# Supplementary Note: Sequential Replacements in an Antibody Fv Directed at a MazG-like Domain Protein

The target was an NTP pyrophosphohydrolase MazG-like domain-containing protein, and the chain shown may be only one domain of it. Proteins of this family hydrolyse nucleoside triphosphates.

Target sequence: MNLEELKEKQMAQMKKKDCLPKDQIEVVLHLVEEVGEVAEAIRENQSKEDFENEVADVLWQLNKLAWIRGINLEEVFLRKLKKNEER

The binder was an antibody Fv, a heavy variable domain (H:) paired with a light variable domain (L:). Residues are numbered sequentially along each chain, not by an antibody scheme.

Starting design: VH: QVQLVQSGAEVKKPGASVKVSCKASGYTFTDFSISWVRQAPGQGIEWMGWIIPRRDLTNYAQKVQGRVTMTTDRSTSTAYMDLRSLRSDDTAVYYCARLGFYFSIFATEDERKAVWGQGTTVTVSS VL: DVVMTQSPLSLPVTLGQPASISCRSSQSLLDSNGRNYLNWFQQRPGQSPRRLIYKGSNRDSGVPDRFSGSGSGTDFTLKISRVEAEDVGFYYCMQDLRLSFTFGGGTKVEIK

This is the structural model for those sequences.
Amino acid sequence: MNLEELKEKQMAQMKKKDCLPKDQIEVVLHLVEEVGEVAEAIRENQSKEDFENEVADVLWQLNKLAWIRGINLEEVFLRKLKKNEER
Amino acid sequence: QVQLVQSGAEVKKPGASVKVSCKASGYTFTDFSISWVRQAPGQGIEWMGWIIPRRDLTNYAQKVQGRVTMTTDRSTSTAYMDLRSLRSDDTAVYYCARLGFYFSIFATEDERKAVWGQGTTVTVSS
Amino acid sequence: DVVMTQSPLSLPVTLGQPASISCRSSQSLLDSNGRNYLNWFQQRPGQSPRRLIYKGSNRDSGVPDRFSGSGSGTDFTLKISRVEAEDVGFYYCMQDLRLSFTFGGGTKVEIK
């Protein structure tokens, strides 16, 4: 399963629950909070499962933003990899 | 320790403006949003808006939209709330509070706790 | 805006007995990643509010363990397992899922 398929599954689930994201600023603010939760999981030496859940929560918010903005994350990331390689 | 210290009580006439200050200390001011709320005598808490100091981004409650301006001075770690065209039903205790969003990925749970100012009584009367 | 409805509005309690306060939101506060954006605040007479619970069920630091938050989605409960004299005051729920934060109308806890 690729990044686009994961995003599509996430968005389908959110649609069924009537919680599709509406405001990209709101999503970005929650994304920053989730990154902080990852840092806290490391700092407090939380369980492997708790850490993995926090990492997944970061991706969850990023997929919401990609969906609002019409971004194919895989394509954008591969394009960035190529740009960084040429530096 | 994290503190929010507000300016003193104000007595104003209808039609005037008030500007309440909120000086933050004990944390990185630009790492957290500041909310403003108010509480009229014998009433509940009403959210007025928030400001994100890092970007000067604001969001105001619809009821006060157009009459309120929230600003910061990052050099003094101070937030301000300016409420214009005062009416008698603006009489309230105004609080600043560190609520909502944070922007430091290394802040501990204890560092992220909500913090409230002591309140500023604004009385609007003829 | 998300409407937050608290009940009861007034809650007379006996010292040492449990107390329970309900908060209902007009929209789900559960993000699809399993977090509830629901907070509980306490305001003692003559004091500024303080946060008791964040993200539905997490106690803030320094909050006694007799306070607990539960619920999910649209229905939330704050429980005090054994009410002490210092617990008198007002309790408010607040949502911070949406950009415009909203508070419940408050619940007055008083000793009968």

All structures and outcomes below were computed, not measured; they are what a structure prediction model expects, and real binding may differ. The starting design was not placed on the target with any confidence, so none of its side chains could be assigned a reliable partner. It served as the first template. Each mutant was compared with the template of the moment and replaced it only if predicted to be better.

## 1. H:I105L, H:F106D and L:Y37H

Two replacements fell in CDR-H3: H:I105L exchanged one aliphatic side chain for another, and H:F106D put an acid in place of an aromatic ring. The third, L:Y37H in CDR-L1, exchanged tyrosine for histidine. The template offered no dependable contacts for any of them. The H:I105L, H:F106D, L:Y37H form of the binder was predicted to grip the target less tightly, so the starting design remained the template. The mutant had no reliable pose either, and the loss could not be traced to any one replacement.

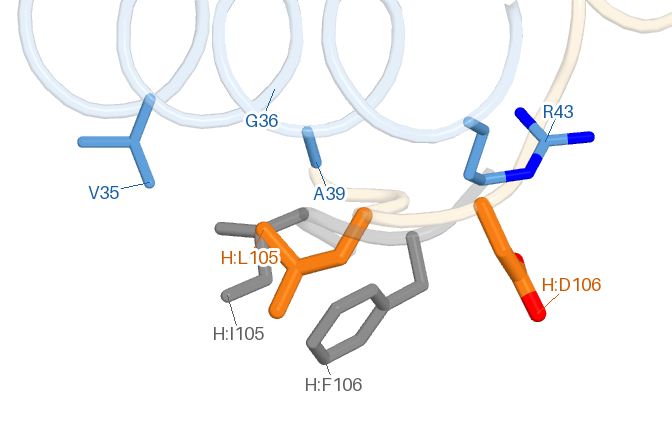
Close-up of H:I105L and H:F106D near target Val35, Gly36, Ala39 and Arg43, with the old side chains in gray, the new ones in orange and the target's residues in blue. Dashes in these pictures mark polar contacts in a single prediction; the text goes by what most predictions agree on, which may be fewer bonds.

## 2. L:N33V and L:R98F

Both replacements were in the light chain. L:N33V in CDR-L1 exchanged a polar amide for an aliphatic group, and L:R98F in CDR-L3 exchanged a positive charge for an aromatic ring. Neither original residue had a trustworthy partner. I'd call L:N33V with L:R98F a predicted loser for binding the target, and the template was unchanged. The mutant's placement was again uncertain, so the contacts did not explain the result.

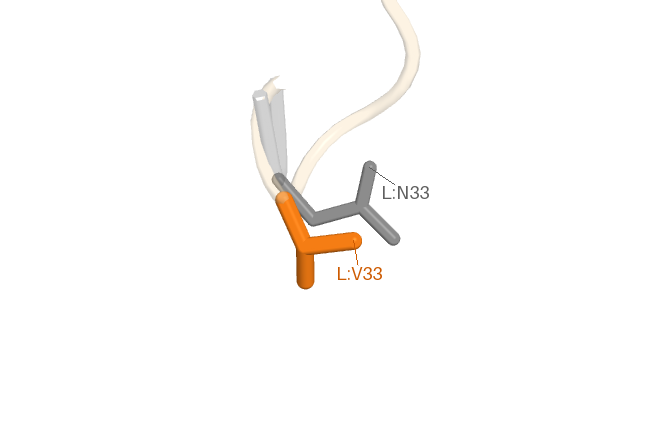
Close-up of L:N33V, with the old binder laid onto the new pose and no target residue near enough to be drawn.

## 3. H:E109R

This single replacement in CDR-H3 reversed a charge, from glutamate to arginine. H:Glu109 had no dependable contact in the template. If H:E109R is tested, it should come out far ahead of the running best, according to the prediction, and it became the new template. The modelled H:Arg109 formed a salt bridge with target Glu40. The likely reason is charge: arginine can attract an acidic residue that glutamate would repel.

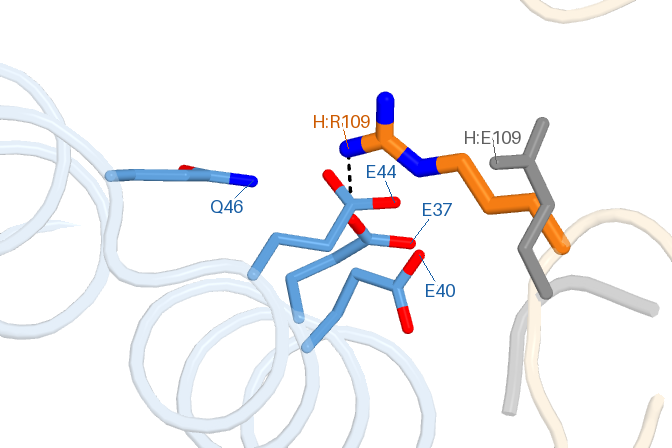
Close-up of H:E109R with target Glu37, Glu40, Glu44 and Gln46.

## 4. L:N33D and L:D96F

With the new template confidently placed, contacts could be compared. L:Asn33 in CDR-L1 lay against target Asp57, and L:Asp96 in CDR-L3 only grazed target His30. The replacements made the first residue acidic and the second aromatic. The L:N33D, L:D96F form of the binder was predicted to grip the target less tightly, and the template was kept. Neither new side chain had a reliable contact, because confidence in the pose was lost. An added acid near Asp57 may have been unfavorable, but the pair did not separate the two effects.

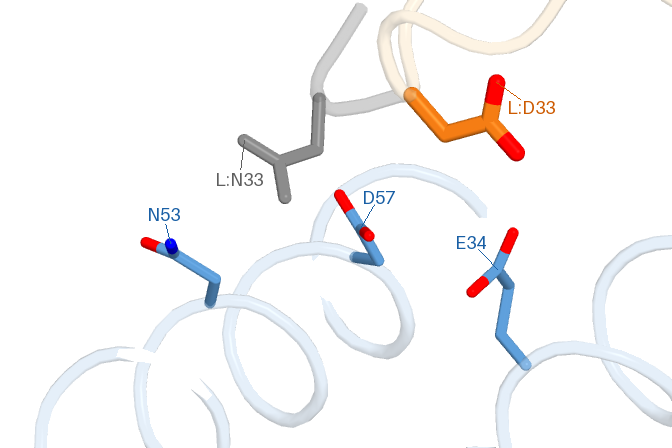
Close-up of L:N33D with target Glu34, Asn53 and Asp57.

## 5. H:F106Y

H:Phe106 in CDR-H3 made a hydrogen bond to target Arg43 through its backbone. The replacement kept the aromatic ring and added a hydroxyl. I'd call H:F106Y neutral for binding the target, as modelled, and the template stayed in place. H:Tyr106 no longer made the backbone bond and only brushed Arg43, while H:Ile52 lost its contact with target Leu29. The retained aromatic character may have helped the mutant hold level despite these losses.

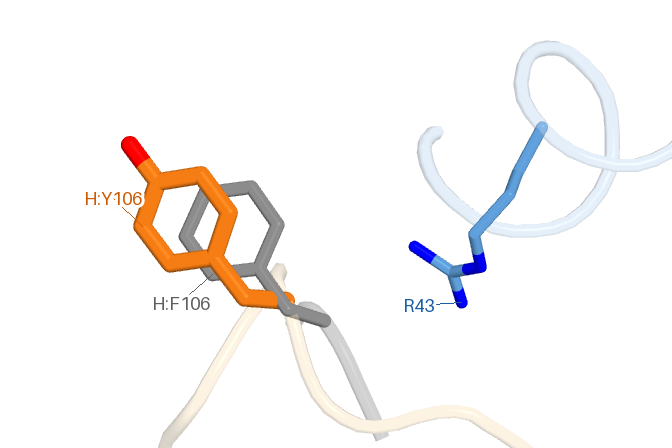
Close-up of H:F106Y with target Arg43.

## 6. H:F106I, L:Y37W and L:L99F

H:F106I removed the aromatic ring at the position just described. L:Tyr37 in CDR-L1 rested on target His30, and became tryptophan. L:Leu99 in CDR-L3 lay against target Asp23 and Glu26, with a backbone hydrogen bond to Glu26, and became phenylalanine. If H:F106I, L:Y37W and L:L99F are tested together, they should come out far behind the running best, by this prediction; the template did not change. No dependable contact remained at any of the three positions. The larger light-chain rings may have fitted poorly, but the blame could not be divided.

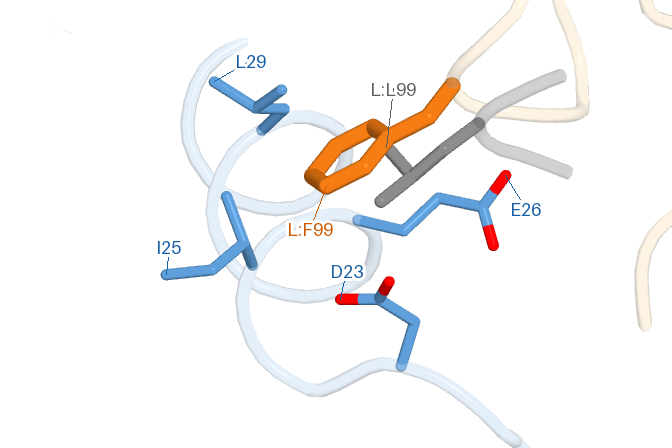
Close-up of L:L99F with target Asp23, Ile25, Glu26 and Leu29.

## 7. H:R112Y

H:Arg112, near the end of CDR-H3, formed a salt bridge with target Glu37. Its replacement by tyrosine removed the positive charge. The H:R112Y form of the binder was predicted to grip the target less tightly, and the template was retained. H:Tyr112 found no lasting partner. H:Ile105 gained a contact with target Ala39, but H:Thr108 moved off Arg43 and L:Asp31 lost its hydrogen bond to Gln61. Loss of the charge pairing with Glu37 is the simplest explanation.

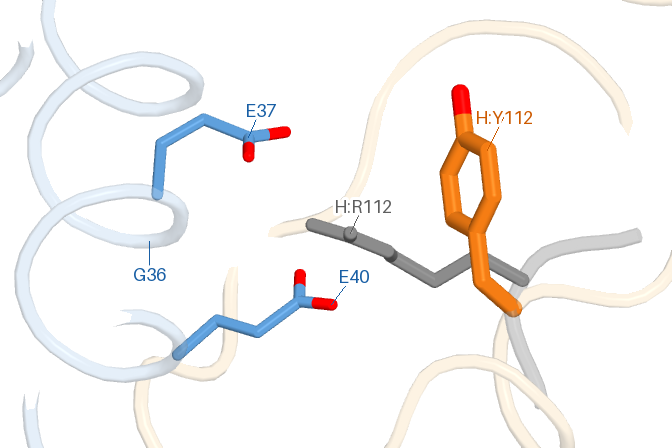
Close-up of H:R112Y with target Gly36, Glu37 and Glu40.

## 8. H:I52R

H:Ile52 in CDR-H2 sat against target Leu29, one hydrophobic side chain on another. The replacement put a long, charged arginine there. I'd call H:I52R a clear loser for binding the target, with a large predicted loss, and the template stood. The mutant had no reliable pose. A charged group probably could not replace the greasy contact with Leu29.

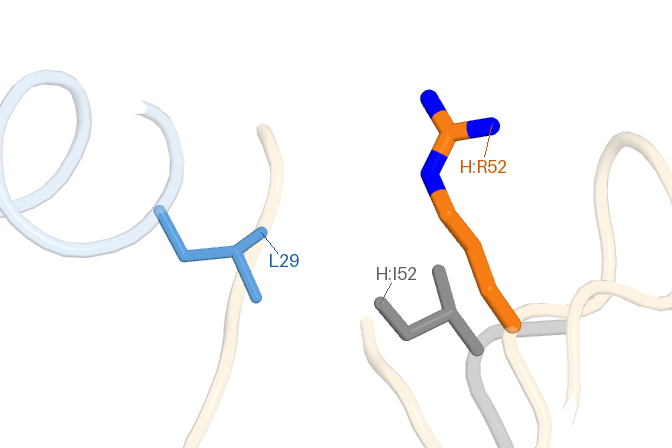
Close-up of H:I52R with target Leu29.

## 9. H:I105P, L:D31Y and L:R35K

H:Ile105 in CDR-H3 made only slight contact with target Val35, Gly36, Ala39 and Arg43, and became proline. In CDR-L1, L:Asp31 hydrogen-bonded to Gln61 and formed a salt bridge with Lys64; it became tyrosine. L:Arg35 paired with Glu34, Glu54 and Asp57, and became lysine. If H:I105P, L:D31Y and L:R35K are tested together, they should come out ahead of the running best, as predicted, and the triple mutant became the template.

L:Tyr31 rested on His30 and Gln61 and hydrogen-bonded to Gln61 and Lys64. L:Lys35 paired with Glu37, while H:Arg112 switched from Glu37 to Glu40. H:Pro105 still touched the target only lightly. Tyrosine's ring and hydroxyl may have allowed more varied contacts than aspartate, though no replacement was tested alone.

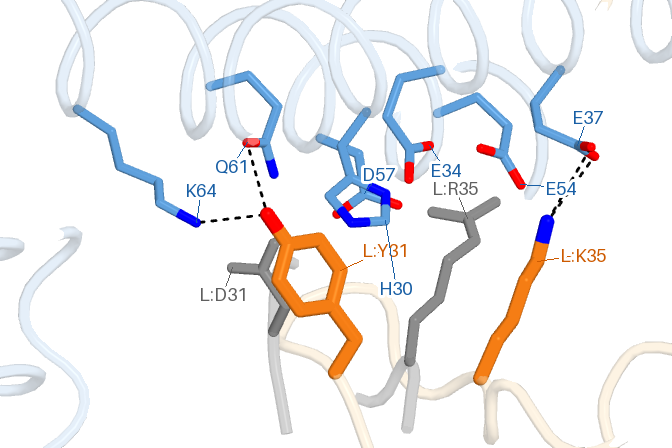
Close-up of L:D31Y and L:R35K with target His30, Glu34, Glu37, Glu54, Asp57, Gln61 and Lys64.

## 10. H:I52Y, L:K35I and L:R98D

H:Ile52 again lay on Leu29, L:Lys35 paired with Glu37, and L:Arg98 in CDR-L3 paired with Glu26. The replacements introduced an aromatic ring, an aliphatic group and an acid, respectively. The H:I52Y, L:K35I, L:R98D form of the binder was predicted to grip the target far less tightly, so the template held. All three contacts disappeared with the confident pose. Two positive charges facing acids were removed, one of them reversed, which probably contributed.

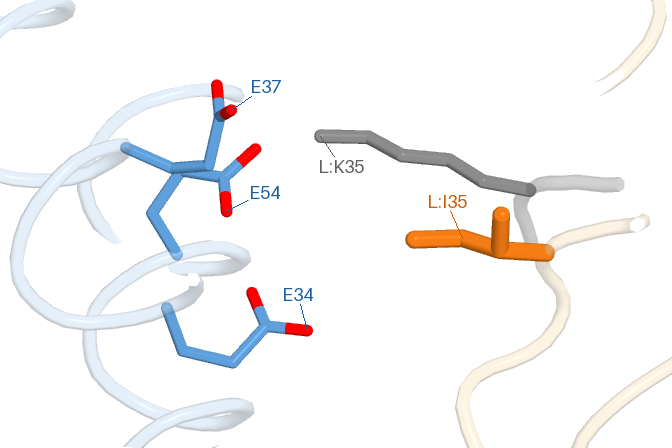
Close-up of L:K35I with target Glu34, Glu37 and Glu54.

## 11. H:R55L, H:F103N and L:S32N

H:Arg55 in CDR-H2 had no lasting contact and became leucine. H:Phe103 in CDR-H3 lay on target Leu29 and Val32, and became asparagine. L:Ser32 in CDR-L1 rested on Trp60 and hydrogen-bonded to it, and also became asparagine. I'd call H:R55L, H:F103N and L:S32N together a predicted winner for binding the target, and they were carried into the template.

L:Asn32 kept both Trp60 contacts and added a hydrogen bond to Lys64. H:Asn103 merely skimmed Val32, but H:Tyr102 and H:Pro105 now rested there and H:Phe101 reached His30. L:Leu99 lost Ile25. The longer polar side chain of L:Asn32 may have helped, but the shares of the three were unknown.

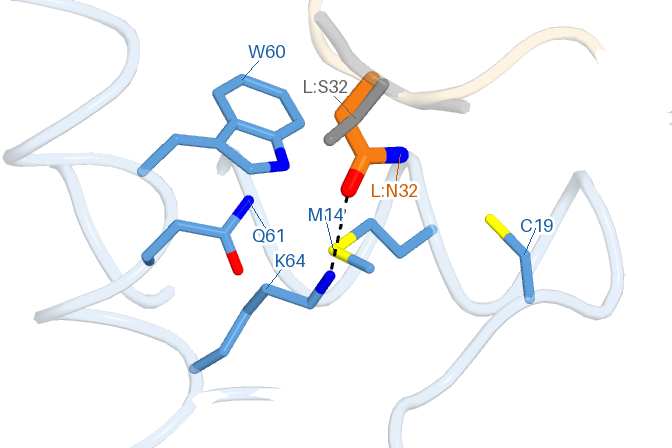
Close-up of L:S32N with target Met14, Cys19, Trp60, Gln61 and Lys64.

## 12. H:L57I, H:T108Y and L:R98I

H:Leu57 in CDR-H2 lightly touched target Ile25, H:Thr108 in CDR-H3 lay against Arg43, and L:Arg98 paired with Glu26. They became isoleucine, tyrosine and isoleucine. If H:L57I, H:T108Y and L:R98I are tested together, they should come out far behind the running best, the model suggested, and the template was not replaced. H:Ile57 sat more firmly on Ile25 and H:Tyr108 stayed on Arg43, but L:Ile98 only skirted Glu26. Losing that charge pairing is a plausible cause, though not an isolated one.

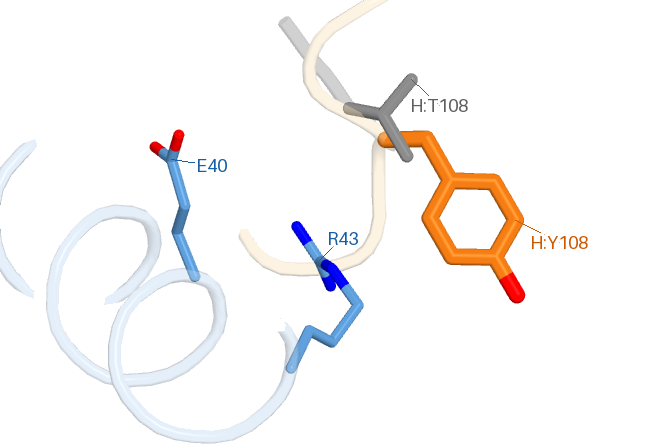
Close-up of H:T108Y with target Glu40 and Arg43.

## 13. H:R112K, L:Y31W and L:L97K

In this template H:Arg112 lay near target Arg43, a like charge. L:Tyr31 contacted His30, Gln61 and Lys64, and L:Leu97 in CDR-L3 made a backbone hydrogen bond to His30. The replacements were lysine, tryptophan and lysine. The H:R112K, L:Y31W, L:L97K form of the binder was predicted to grip the target less tightly, and the template persisted. H:Lys112 paired with Glu40 and L:Lys97 kept the backbone bond, but L:Trp31 retained only His30. Loss of tyrosine's hydroxyl may have mattered.

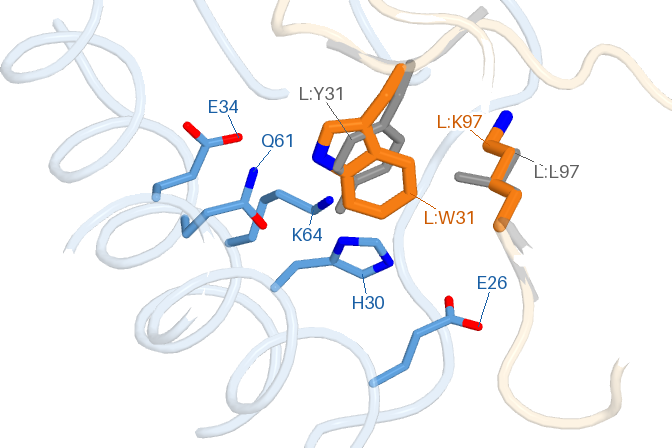
Close-up of L:Y31W and L:L97K with target Glu26, His30, Glu34, Gln61 and Lys64.

## 14. H:F106L and L:R98T

H:Phe106 now just grazed Arg43, and L:Arg98 held its salt bridge with Glu26. Leucine and threonine took their places. I'd call H:F106L with L:R98T a predicted loser for binding the target, and the template continued. H:Leu106 gained a backbone hydrogen bond to Arg43, whereas L:Thr98 scarcely met Glu26. The missing positive charge may account for some of the loss; the pair left this unresolved.

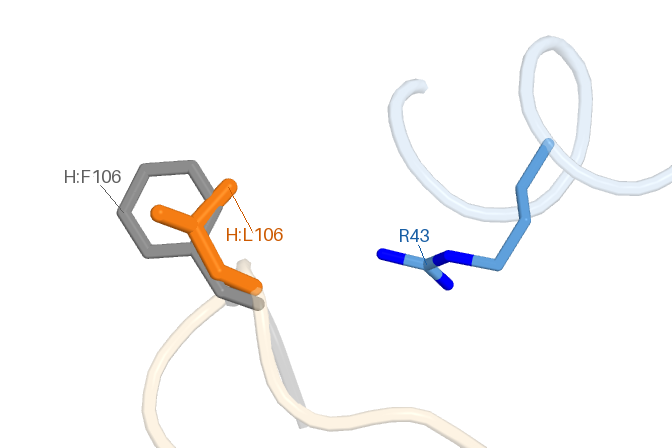
Close-up of H:F106L with target Arg43.

## 15. L:K55H and L:L97F

L:Lys55 in CDR-L2 formed a salt bridge with target Glu33, and L:Leu97 made its backbone bond to His30. They became histidine and phenylalanine. If L:K55H and L:L97F are tested together, they should come out far behind the running best, on this prediction, and the template survived. L:His55 made only faint contact with Glu33, and L:Phe97 lost the backbone bond. Histidine is shorter than lysine and often uncharged, which may have weakened the pairing, but the two effects were not separated.

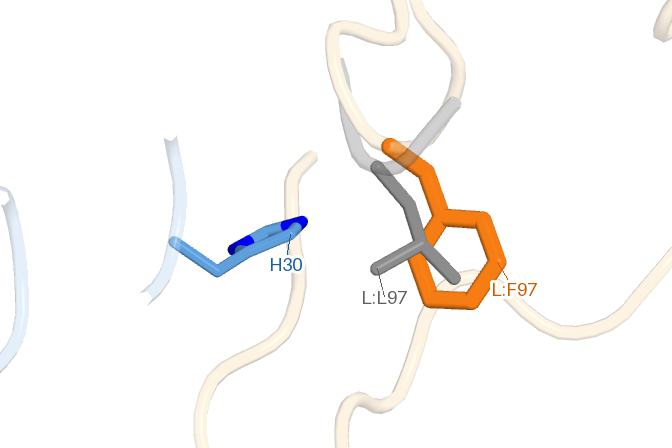
Close-up of L:L97F with target His30.

## 16. H:I52F, H:N103F and L:N32Y

H:Ile52 lay on Leu29, H:Asn103 lightly met Val32, and L:Asn32 contacted Trp60 and hydrogen-bonded to Trp60 and Lys64. Two became phenylalanine and the last tyrosine. The H:I52F, H:N103F, L:N32Y form of the binder was predicted to grip the target less tightly, leaving the template as it was. H:Phe52 kept Leu29 and H:Phe103 settled on Val32, but L:Tyr32 lost both hydrogen bonds, and H:Tyr102 and H:Pro105 left Val32. The added bulk may have displaced neighboring contacts.

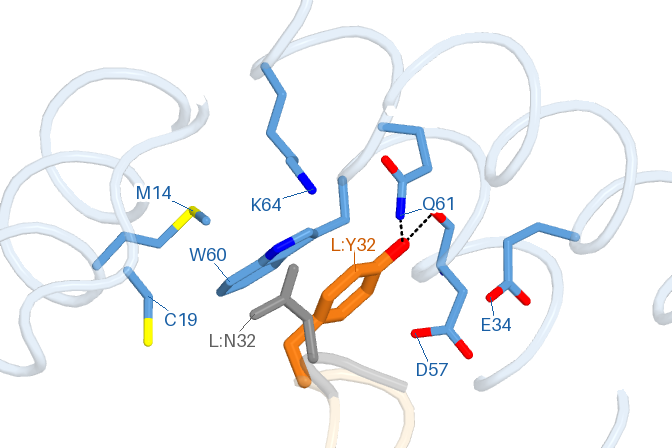
Close-up of L:N32Y with target Met14, Cys19, Glu34, Asp57, Trp60, Gln61 and Lys64.

## 17. L:R98H and L:F101Y

Both replacements were in CDR-L3. L:Arg98 formed its salt bridge with Glu26 and became histidine; L:Phe101 had no lasting target contact and became tyrosine. I'd call L:R98H with L:F101Y a predicted winner for binding the target, and the pair entered the template. L:His98 both hydrogen-bonded to Glu26 and rested against it, while L:Tyr101 still made no steady contact. Histidine can offer polarity and a flat ring together, a possible reason for the gain.

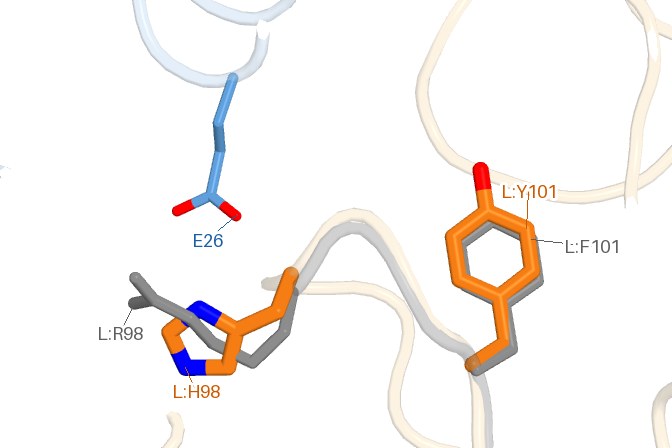
Close-up of L:R98H and L:F101Y with target Glu26.

## 18. H:E111R

H:Glu111 in CDR-H3 had no steady partner on the target, and arginine reversed its charge. If H:E111R is tested, it should come out level with the running best, as modelled, so the template was not updated. H:Arg111 also found no lasting contact, in keeping with a position that contributed little directly.

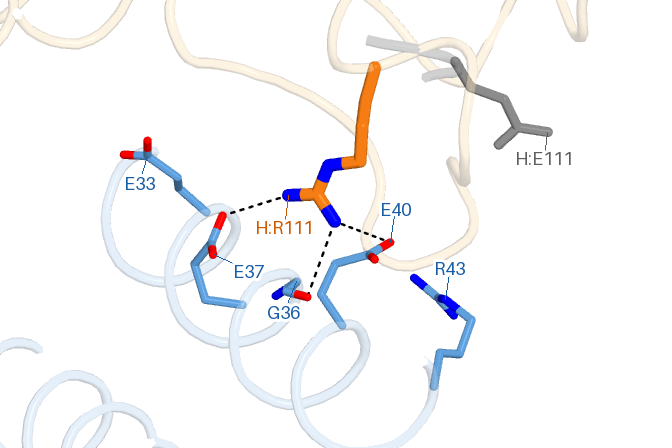
Close-up of H:E111R with target Glu33, Gly36, Glu37, Glu40 and Arg43.

## The final design

The best design was the template formed by L:R98H and L:F101Y on top of the earlier accepted replacements. It was predicted to be far better than the starting design, with a confidently modelled interface.

Final design: VH: QVQLVQSGAEVKKPGASVKVSCKASGYTFTDFSISWVRQAPGQGIEWMGWIIPRLDLTNYAQKVQGRVTMTTDRSTSTAYMDLRSLRSDDTAVYYCARLGFYNSPFATRDERKAVWGQGTTVTVSS VL: DVVMTQSPLSLPVTLGQPASISCRSSQSLLYNNGKNYLNWFQQRPGQSPRRLIYKGSNRDSGVPDRFSGSGSGTDFTLKISRVEAEDVGFYYCMQDLHLSYTFGGGTKVEIK

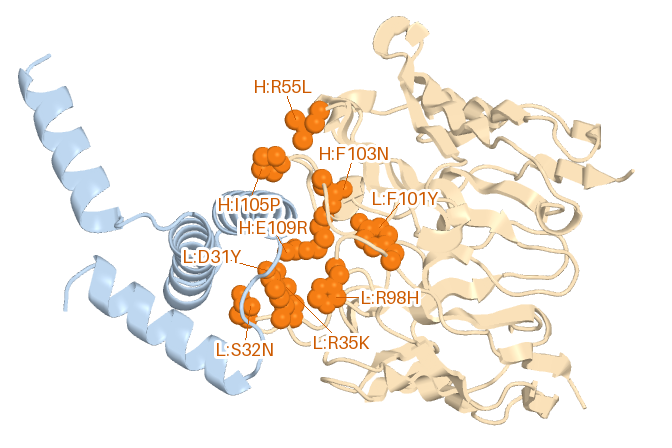
The whole final complex, with the target in pale blue, the binder in pale orange and the side chains that differ from the start as orange spheres.

## What this target wants from a binder

The predictions favored positive charge facing the target's glutamates. The clearest case was H:109, where arginine alone brought a large gain and finally paired with Glu37, Glu40 and Glu44. H:112 also favored arginine: tyrosine alone was worse, and lysine lost in a combination. L:35 favored lysine and L:55 lysine, though their alternatives were tested only in groups.

H:52 needed a compact hydrophobic side chain against Leu29. Arginine alone was strongly unfavorable, and tyrosine and phenylalanine both appeared in losing groups. H:Phe101, H:Tyr102 and H:Pro105 completed the hydrophobic contact around Leu29, His30, Val32 and Val35.

The light chain favored polar side chains able to hydrogen-bond: tyrosine at L:31, and asparagine at L:32 and L:33. At L:98, histidine was favored beside Glu26, while aspartate, isoleucine and threonine all fell in losing combinations. Leucine at L:97 and L:99 is best left alone, with the same caution. H:106 accepted tyrosine in place of phenylalanine, and H:111 accepted a reversed charge.

What to avoid, then, is acid facing the glutamates, charge against Leu29, and bulk that disturbs neighboring contacts. The last is the least certain, because it rests on replacements made together.